# Shaping a nanobody against Arabidopsis ORC2

The target was origin of replication complex subunit 2 (ORC2) from Arabidopsis thaliana: MEDIENIEEDEYGFSRNYFLAKELGGASKRSAHKLSDIHIVDEQELRETASTIEMKHSKEISELMSDYKTMYSKWVFELRCGFGLLMYGFGSKKALVEDFASASLTDYSVVVINGYLPSVNLKQVLLALAELLSELLKCKRKSSGSLSKGQETFPSRSMDDILSFLHGPQSGDKDCFICVVVHNIDGPALRDPESQQTLARLSSCSHIRLVASIDHVNAPLLWDKKMVHKQFNWLWHHVPTFAPYNVEGVFFPLVLAQGSTAQTAKTAAIVLQSLTPNGQNVFKILAEYQLSHPDEDGMPTDDLYSASRERFFVSSQVTLNSHLTEFKDHELVKTKRNSDGQECLNIPLTSDAIRQLLLDLNQ

The starting nanobody, numbered sequentially like the target rather than by an antibody scheme, was: QVQLQESGGGLVQPGGSLRLSCAASGFTFSYYAMYWVRQAPEKGLEWVSTISTGGGSTYYKDSVKGRFTVSRDNAKNTLYLQMNSLKPEDAAQYYCARGEPGFYILTKAPSYMDVRGQGTQVTVSS

Folding the sequences together gives this model.
């Protein structure tokens, strides 16, 4: 029997070989261990168990974190050189990366993206970065003593226009950047191709540096060769923490396979809270209808429109359709047609889960 | 209905202390970074402090470092600001603010802060 694969292999090579083995095993859809095969304990029991595991080795873990702190100056140097930092390893890296930012990036603007959440509004992230870059460039002009009569145009509303603005200014000062921390760049909010292309374009901006973490074995499948070598420019850092996933695990259960059909009331509440208030109210109308009509397969779309418009949550069918598209994209709502051919909307949760969801939304 | 309600302000002597509270409701508090901001008469909003979603990282405007401490209790949906060694220039209306969904600015004042409450007045007698 061949020995266990040497962990001292090149860190890039190790991660690549692991993911290639999963792919080459003909198991691009290895889903034998779906959510339905795993008994999920309630959230409180999970948190208590995770806390107990952490305490067993707290001294050794504390020493390990101290060792990582000795690497912080190297990580800053790597960011100044234009590299992205990619953190991988067992355990939550959230506390480590946040400690790095708070200890070593105090002279920089830092934007944190929570990729473990069900959704993230990347356009708002880009707008915030554009404003930070504008302030950074004003400070650089003052520092250099250069006089500029020209006003930089504030970015327009399209994402392409904002990204063009972020690429426009150029500086040779390698200390002139904004750091973007992405907790779980492989997380549910970010794993779609469009989000990854946006992040890659962002990473290629001369004044932007990324620090990201991954936890899924399939994370490198998010990127083609050009994205990795020309845009992200990752340096891979193996940083096992053995820390529990106290925050990420609520939204992003790492032991659960992607493609699970189950969606808990807590997960649904998180997604809904990231939406506009009118979108939340439209969803509440549907939820209350479904609770009141347990014998029906859902609410006709026309009835939802009428109820939503009567309550002034939508002004047009186009506005309603925008909310419905968002609900369907997050798997909050499914469509089907009744015997009359009408489109009906259904929340794929039990009545008890829907009641809990409504309670959570009213908090 | 996203609500933020500030309390705990009052009149103190220079060098005194106050503890401000911000009660949050209508959203999942633990998922948002939170901020303290203040507004003195005839001035704009000034960022004071930032706290991360879990409370593990805190940031302060230079003029309040060492004197102010931000904290949060996610089980009670409450944000706190302990203000020690208060100075006349700290007198202002204090507000708590919520960050953007899904992201926040960790080490610098954000350009967008969701201020919803009426605030709480801090007055430092001269």
């Amino acid at each position: 029997m061949e020995d266990i694969e040497n962990i001292e292999e090149d860190e890039y090579g190790f991660s690549r070989n692991y993911f290639l083995a999963k792919e080459l095993g003909g198991a691009s859809k290895r889903s034998a261990h779906k959510l339905s095969d795993i008994h999920i304990v309630d959230e409180q029991e999970l948190r208590e168990t995770a806390s107990t595991i952490e305490m067993k080795h707290s001294k050794e873990i504390s020493e390990l974190m101290s060792d990582y702190k000795t690497m912080y100056s190297k990580w800053v140097f790597e960011l100044r050189c234009g590299f992205g930092l990619l953190m991988y390893g067992f355990g939550s890296k959230k506390a480590l990366v946040e400690d790095f930012a708070s200890a070593s990036l105090t002279d920089y603007s830092v934007v944190v993206i929570n990729g473990y959440l069900p959704s993230v509004n990347l356009k708002q992230v880009l707008l915030a970065l554009a404003e930070l870059l504008s302030e950074l460039l004003k400070c650089k002009r003052k520092s250099s003593g250069s006089l500029s009569k020209g006003q930089e145009t504030f970015p327009s509303r399209s994402m392409d226009d904002i990204l063009s603005f972020l690429h426009g200014p150029q500086s040779g000062d390698k200390d002139c950047f904004i750091c973007v921390v992405v907790h779980n760049i492989d997380g549910p909010a970010l794993r779609d191709p469009e989000s990854q292309q946006t992040l890659a374009r962002l990473s290629s901006c001369s004044h932007i540096r990324l620090v990201a973490s991954i936890d899924h074995v399939n994370a490198p499948l998010l990127w083609d060769k050009k994205m990795v070598h020309k845009q992200f420019n990752w340096l891979w850092h193996h940083v096992p923490t053995f820390a529990p996933y106290n925050v990420e695990g609520v939204f992003f259960p790492l032991v659960l396979a992607q493609g699970s059909t189950a969606q808990t009331a807590k997960t649904a509440a998180i997604v809904l809270q990231s939406l506009t208030p009118n979108g939340q109210n439209v969803f509440k109308i549907l939820a209350e209808y479904q609770l009141s009509h347990p014998d029906e397969d859902g609410m006709p779309t026309d009835d939802l429109y009428s109820a939503s418009r009567e309550r002034f949550f939508v002004s047009s069918q186009v506005t309603l359709n925008s909310h419905l598209t968002e609900f369907k994209d997050h798997e909050l709502v499914k469509t089907k047609r009744n015997s009359d051919g009408q489109e009906c909307l259904n929340i794929p949760l039990t009545s008890d889960a829907i009641r809990q969801l409504l309670l959570d939304l009213n908090q | 209905q996203v609500q933020l309600q500030e309390s705990g302000g009052g009149l103190v002597q220079p060098g005194g202390s106050l503890r401000l509270s911000c009660a949050a409701s209508g959203f999942t508090f633990s998922y948002y970074a939170m901020y303290w901001v203040r507004q003195a008469p005839e001035k704009g909003l000034e960022w004071v402090s930032t706290i991360s979603t879990g409370g593990g990282s805190t940031y302060y405007k230079d003029s309040v470092k060492g004197r102010f401490t931000v904290s949060r209790d996610n089980a009670k949906n409450t944000l706190y600001l302990q203000m020690n060694s208060l100075k006349p220039e700290d007198a202002a209306q204090y507000y708590c603010a919520r960050g953007e969904p899904g992201f926040y600015i960790l080490t610098k004042a954000p350009s967008y802060m969701d201020v919803r409450g009426q605030g709480t007045q801090v007055t430092v007698s001269s």

All structures and outcomes described here were predicted by a model, and none was measured in an experiment.

## CDR2 position 57 and the CDR3 loop

With S57->T + Y112->W + M113->F in place, predicted binding stayed level. Binder S57 had grazed target E98, and threonine's extra methyl added only a glancing contact with target S102. In CDR3, W112 just reached target Q124, position 113 made no lasting contact as either residue, and T107 lost its packing against target V110. The starting design remained the incumbent, the best so far.

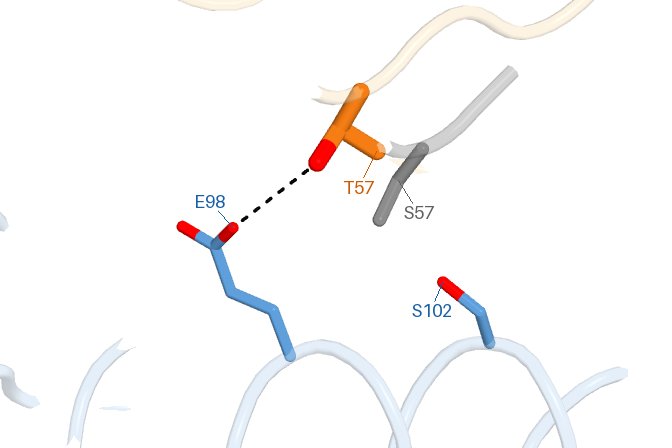
S57->T beside target E98 and S102, with the old side chain gray, the new one orange and target residues blue. Dashes in these pictures mark polar contacts in a single prediction; some don't hold up in repeat predictions, and the text doesn't count them.

The next variant, S57->T + L106->F + Y112->W, made no real difference to modelled complex formation and was set aside. Binder T57 hydrogen-bonded to target E98. In CDR3, F106 kept leucine's backbone hydrogen bond to target V110 and its packing against V110 and V112, while the larger ring also reached target A101 and S102. Binder T107 lost its bond to the target V110 backbone, which may have offset the added contact.

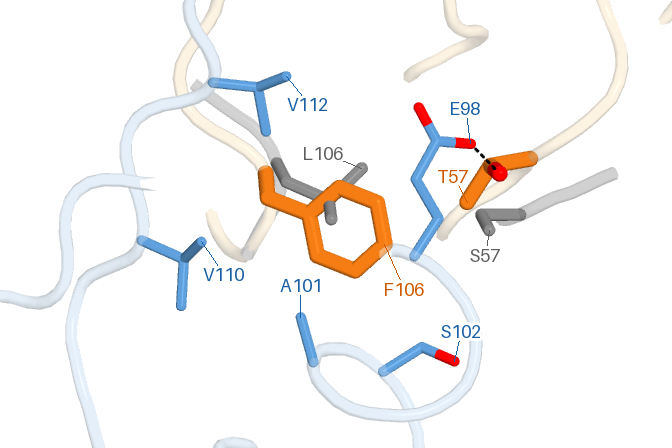
L106->F and S57->T with target E98, A101, S102, V110 and V112.

With K61->A + S111->R applied, binding was predicted to weaken slightly, so neither was kept. Binder S111 had hydrogen-bonded to target E131. The longer, positive arginine formed a salt bridge there, bonded to target Q124 and lay against L127 and A128. However, binder F103 lost contact with target A128, and binder Y104 lost its bond to target E98, suggesting that arginine disturbed the loop's fit. Framework position 61 stayed clear of the target.

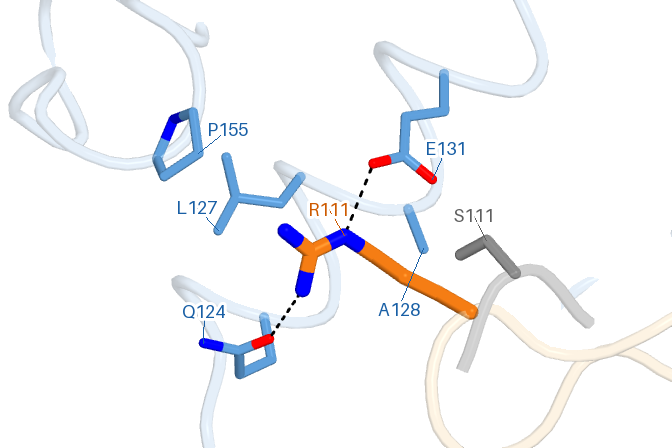
S111->R among target Q124, L127, A128, E131 and P155.

For S57->T + Y112->W alone, the computed verdict was steady binding. Binder T57 turned a faint contact with target E98 into a hydrogen bond, while W112, like the tyrosine before it, found no consistent partner. Surface hydrogen bonds compete with water, which may explain why this one brought no clear gain. The incumbent was unchanged.

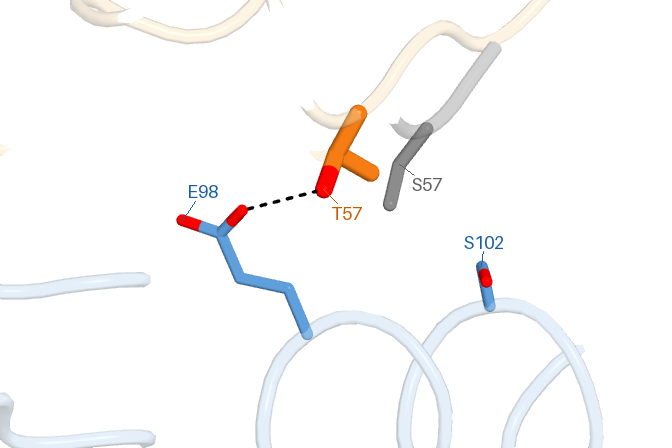
S57->T near target E98 and S102.

## CDR1 and the surface around target F251

With Y31->N + S57->T + Y112->W in place, predicted binding rose, and this variant became the incumbent. Since the other two mutations had just been neutral together, the comparison pointed to Y31->N, at least in their company. Binder Y31 had rested against target F251 and I270, whereas the smaller asparagine touched only F251. Binder W112 now settled on target A128, and binder T107 lost its bond to the target Y108 backbone. Removing the bulky ring may have let the loops seat better, though the contacts did not establish this.

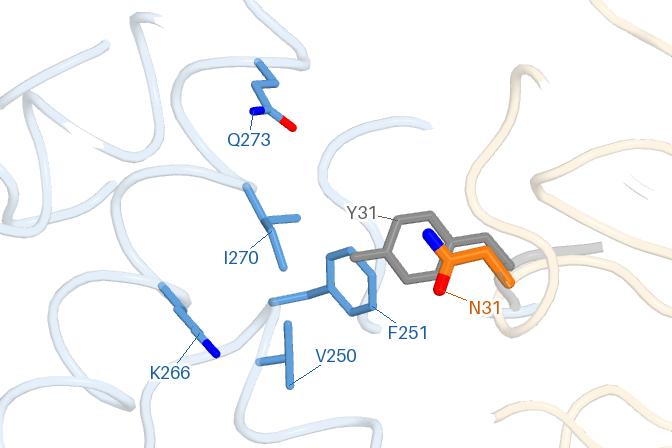
Y31->N with target V250, F251, K266, I270 and Q273.

N31->Y + S111->R brought a slight loss in modelled complex formation and was dropped. The restored tyrosine lay against target F251, as asparagine had. Binder R111 again replaced serine's hydrogen bond to target E131 with a salt bridge and covered target L127 and A128, while binder W112 lost its hold on A128. Both R111 variants thus cost an aromatic residue its contact there, hinting at competition for that spot, although arginine was never tested alone.

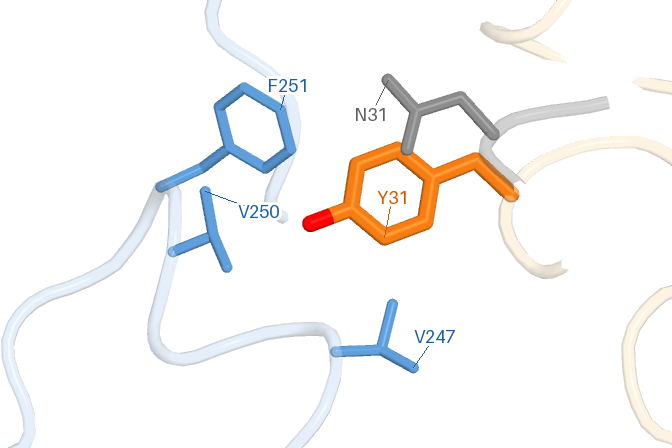
N31->Y beside target V247, V250 and F251.

## Target E98 and the loops around it

With N31->L + S52->N + T57->V applied, binding was predicted to strengthen, and all three mutations entered the incumbent. Binder L31 offered target F251 a nonpolar partner suited to an aromatic ring. In CDR2, S52 had made no lasting contact, but the longer asparagine donated a hydrogen bond to target E98. Binder V57 packed against that same glutamate, which threonine had only brushed. Any of these could have contributed.

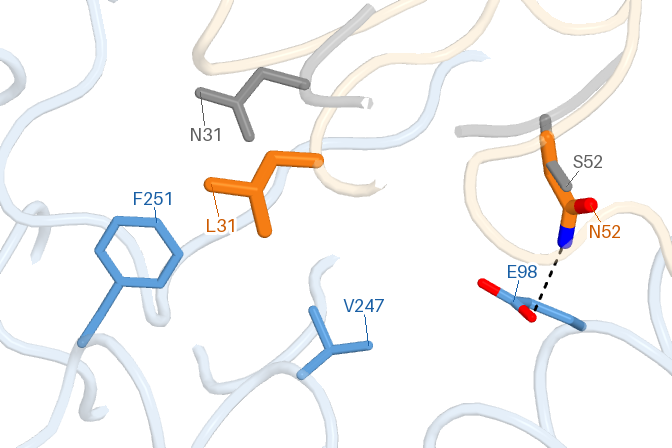
N31->L and S52->N with target E98, V247 and F251.

The computed verdict on N52->S + V57->I was slightly worse binding, and the incumbent stood. Binder S52 gave up the hydrogen bond to target E98, I57 packed against E98 as valine had, and the binder shifted on the target. Either the missing bond or the extra bulk might have been responsible.

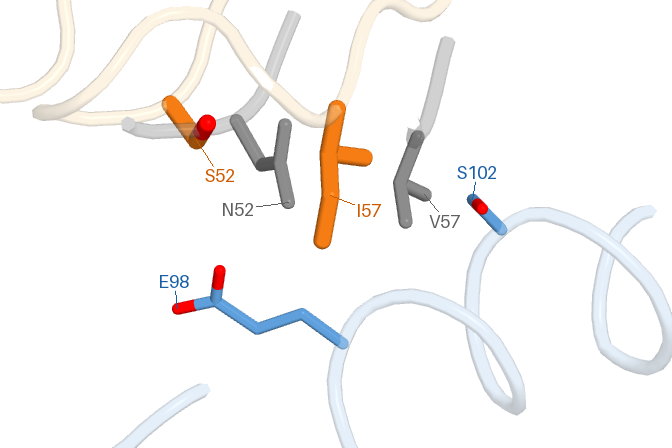
V57->I and N52->S near target E98 and S102.

With N52->S + K108->R in place, predicted binding held level, and the pair was not carried forward. The bond from binder position 52 to target E98 disappeared again. In CDR3, K108 had touched target L132 and formed a salt bridge with E135; arginine's broader charged group kept both and also paired with target E131. A gain there may have balanced a loss in CDR2, or both effects may have been small.

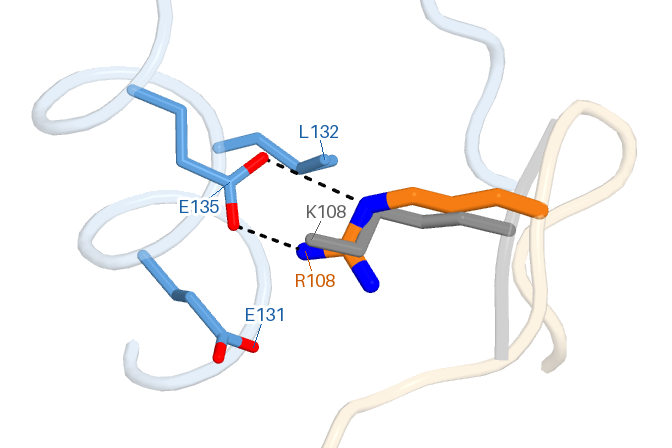
K108->R with target E131, L132 and E135.

L106->M alone left modelled complex formation about the same, so leucine stayed. The flexible methionine preserved the backbone bond and packing with target V110 and spread onto target E98, A101 and V112. The binder moved, bringing its N-terminal Q1 and V2 to target S322, and Q1 to V318, while binder I105 left target A128. As with F106, wider contact brought no evident benefit.

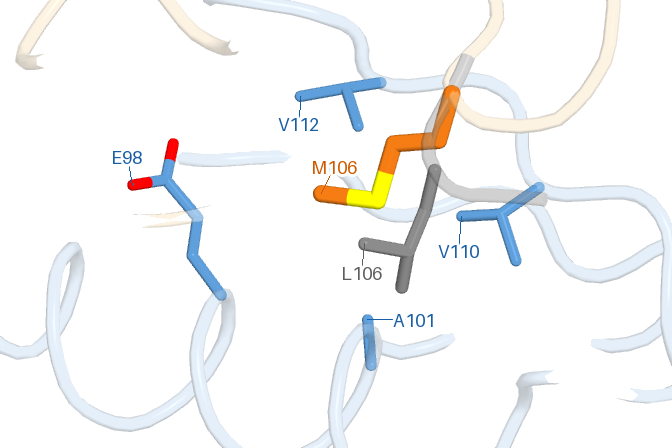
L106->M among target E98, A101, V110 and V112.

With T28->I + N52->S + A109->K applied, expected binding was greatly reduced, and the variant was discarded. Binder positions 28 in CDR1 and 109 in CDR3 had no stable target contact before or after, and S52 lost the bond to target E98. In a shifted complex, binder Y104 bonded to E98, but binder I105 came away from target V111 and A128, and binder K108 from target L132. This loosening of CDR3 may explain the drop. N52->S had appeared in much milder outcomes, so it was unlikely to be the sole cause.

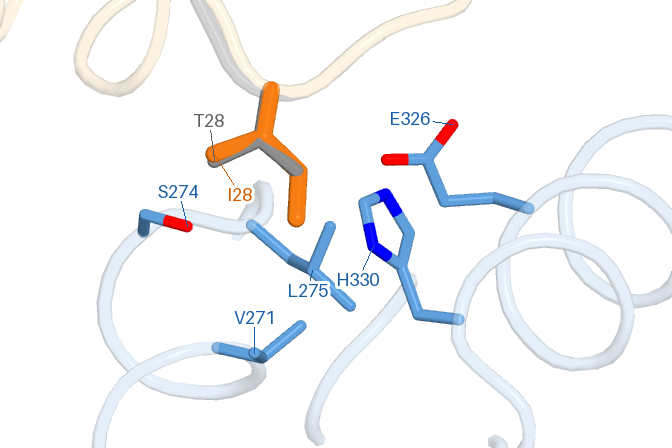
T28->I, with the old binder laid onto the new pose, and target V271, S274, L275, E326 and H330.

For N52->R alone, the computed verdict was far worse binding, and the incumbent kept N52. Asparagine had hydrogen-bonded to target E98, and a positive arginine might seem a natural partner for that acid. Yet the variant could not be placed reliably on the target, so its contacts offered no explanation. Arginine may simply have been too large for a site that accommodated serine and asparagine.

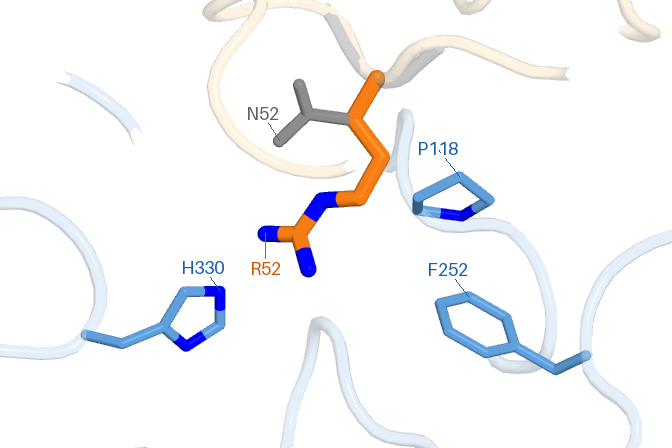
N52->R, with the old binder laid onto the new pose, and target P118, F252 and H330.

## CDR2 and the target strand from V110 to N114

With T53->E + K61->A in place, predicted binding rose sharply, giving a new incumbent. Binder T53 had only skimmed target K94, whereas the longer glutamate accepted a hydrogen bond from target N114, on the strand already held by CDR3. The binder repositioned, and its I105 lost contact with target A128. Framework position 61 still had no lasting contact, making E53 the likelier source of the gain, though an indirect effect of A61 could not be excluded.

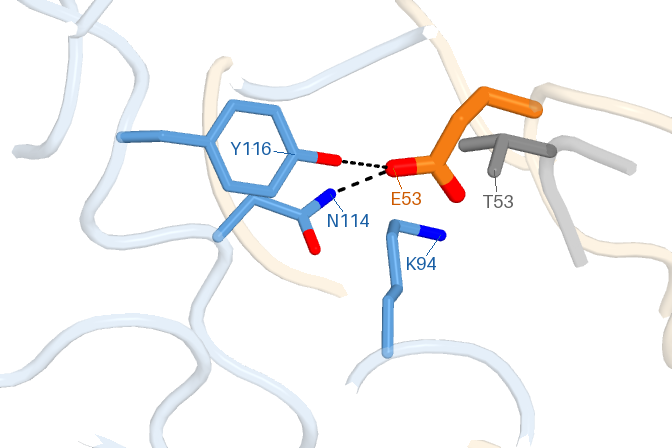
T53->E beside target K94, N114 and Y116.

V57->R + Y59->H + L106->Y caused a large loss in modelled complex formation and was rejected. Binder R57 formed salt bridges with target E98 and D99, but binder N52 lost its bond to E98. Binder Y59 had packed against target T106 and bonded to its backbone, while the shorter histidine merely grazed target S102. In CDR3, Y106 added a bond to target S102 and W112 one to Q124, but T107 lost its packing against target V110. The new polar contacts apparently failed to repay those lost, though no single mutation could be blamed.

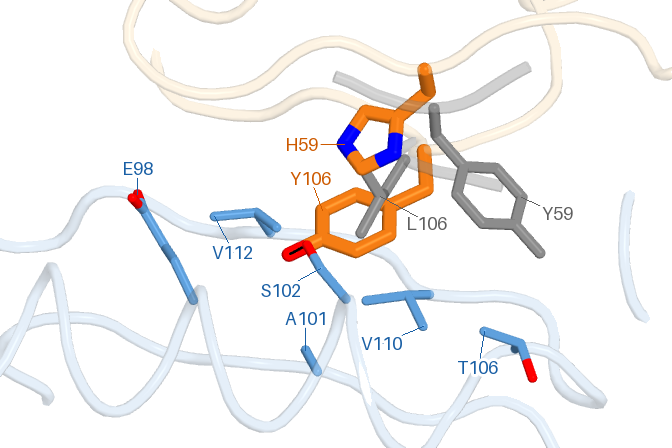
L106->Y and Y59->H with target E98, A101, S102, T106, V110 and V112.

## The interface as a whole

The best design carried Y31->L + S52->N + T53->E + S57->V + K61->A + Y112->W. It was predicted to bind far better than the start, with a confidently modelled interface.

Its sequence was: QVQLQESGGGLVQPGGSLRLSCAASGFTFSLYAMYWVRQAPEKGLEWVSTINEGGGVTYYADSVKGRFTVSRDNAKNTLYLQMNSLKPEDAAQYYCARGEPGFYILTKAPSWMDVRGQGTQVTVSS

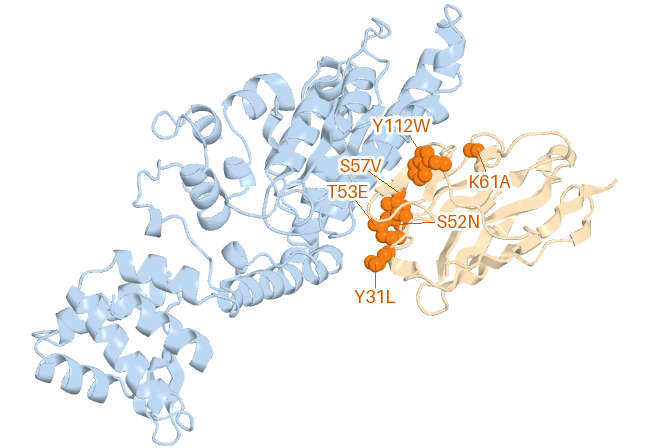
The whole final complex, with the target pale blue, the binder pale orange and side chains that differ from the start as orange spheres.

The predictions favored a CDR3 that paired with the target strand, using the backbones of binder G102, Y104 and L106 against target N114, V112 and V110. Large hydrophobic side chains at binder F103, I105 and W112 covered the target helix from Q124 to L132. A positive residue at binder 108 met target E135, and a small polar one at 111 met target E131.

Outside CDR3, they favored leucine or asparagine over tyrosine at binder 31, facing target F251. The preferred CDR2 placed asparagine at 52 and compact valine at 57 against target E98, glutamate at 53 toward target N114, and tyrosine at 59 on target T106.

The predictions argued against arginine at binder 52 and, less directly, at 57 and 111, despite the acidic target residues nearby. They showed no advantage in replacing binder L106, and disfavored combinations that pulled CDR3 off the target's hydrophobic surface or traded established CDR2 contacts for new salt bridges.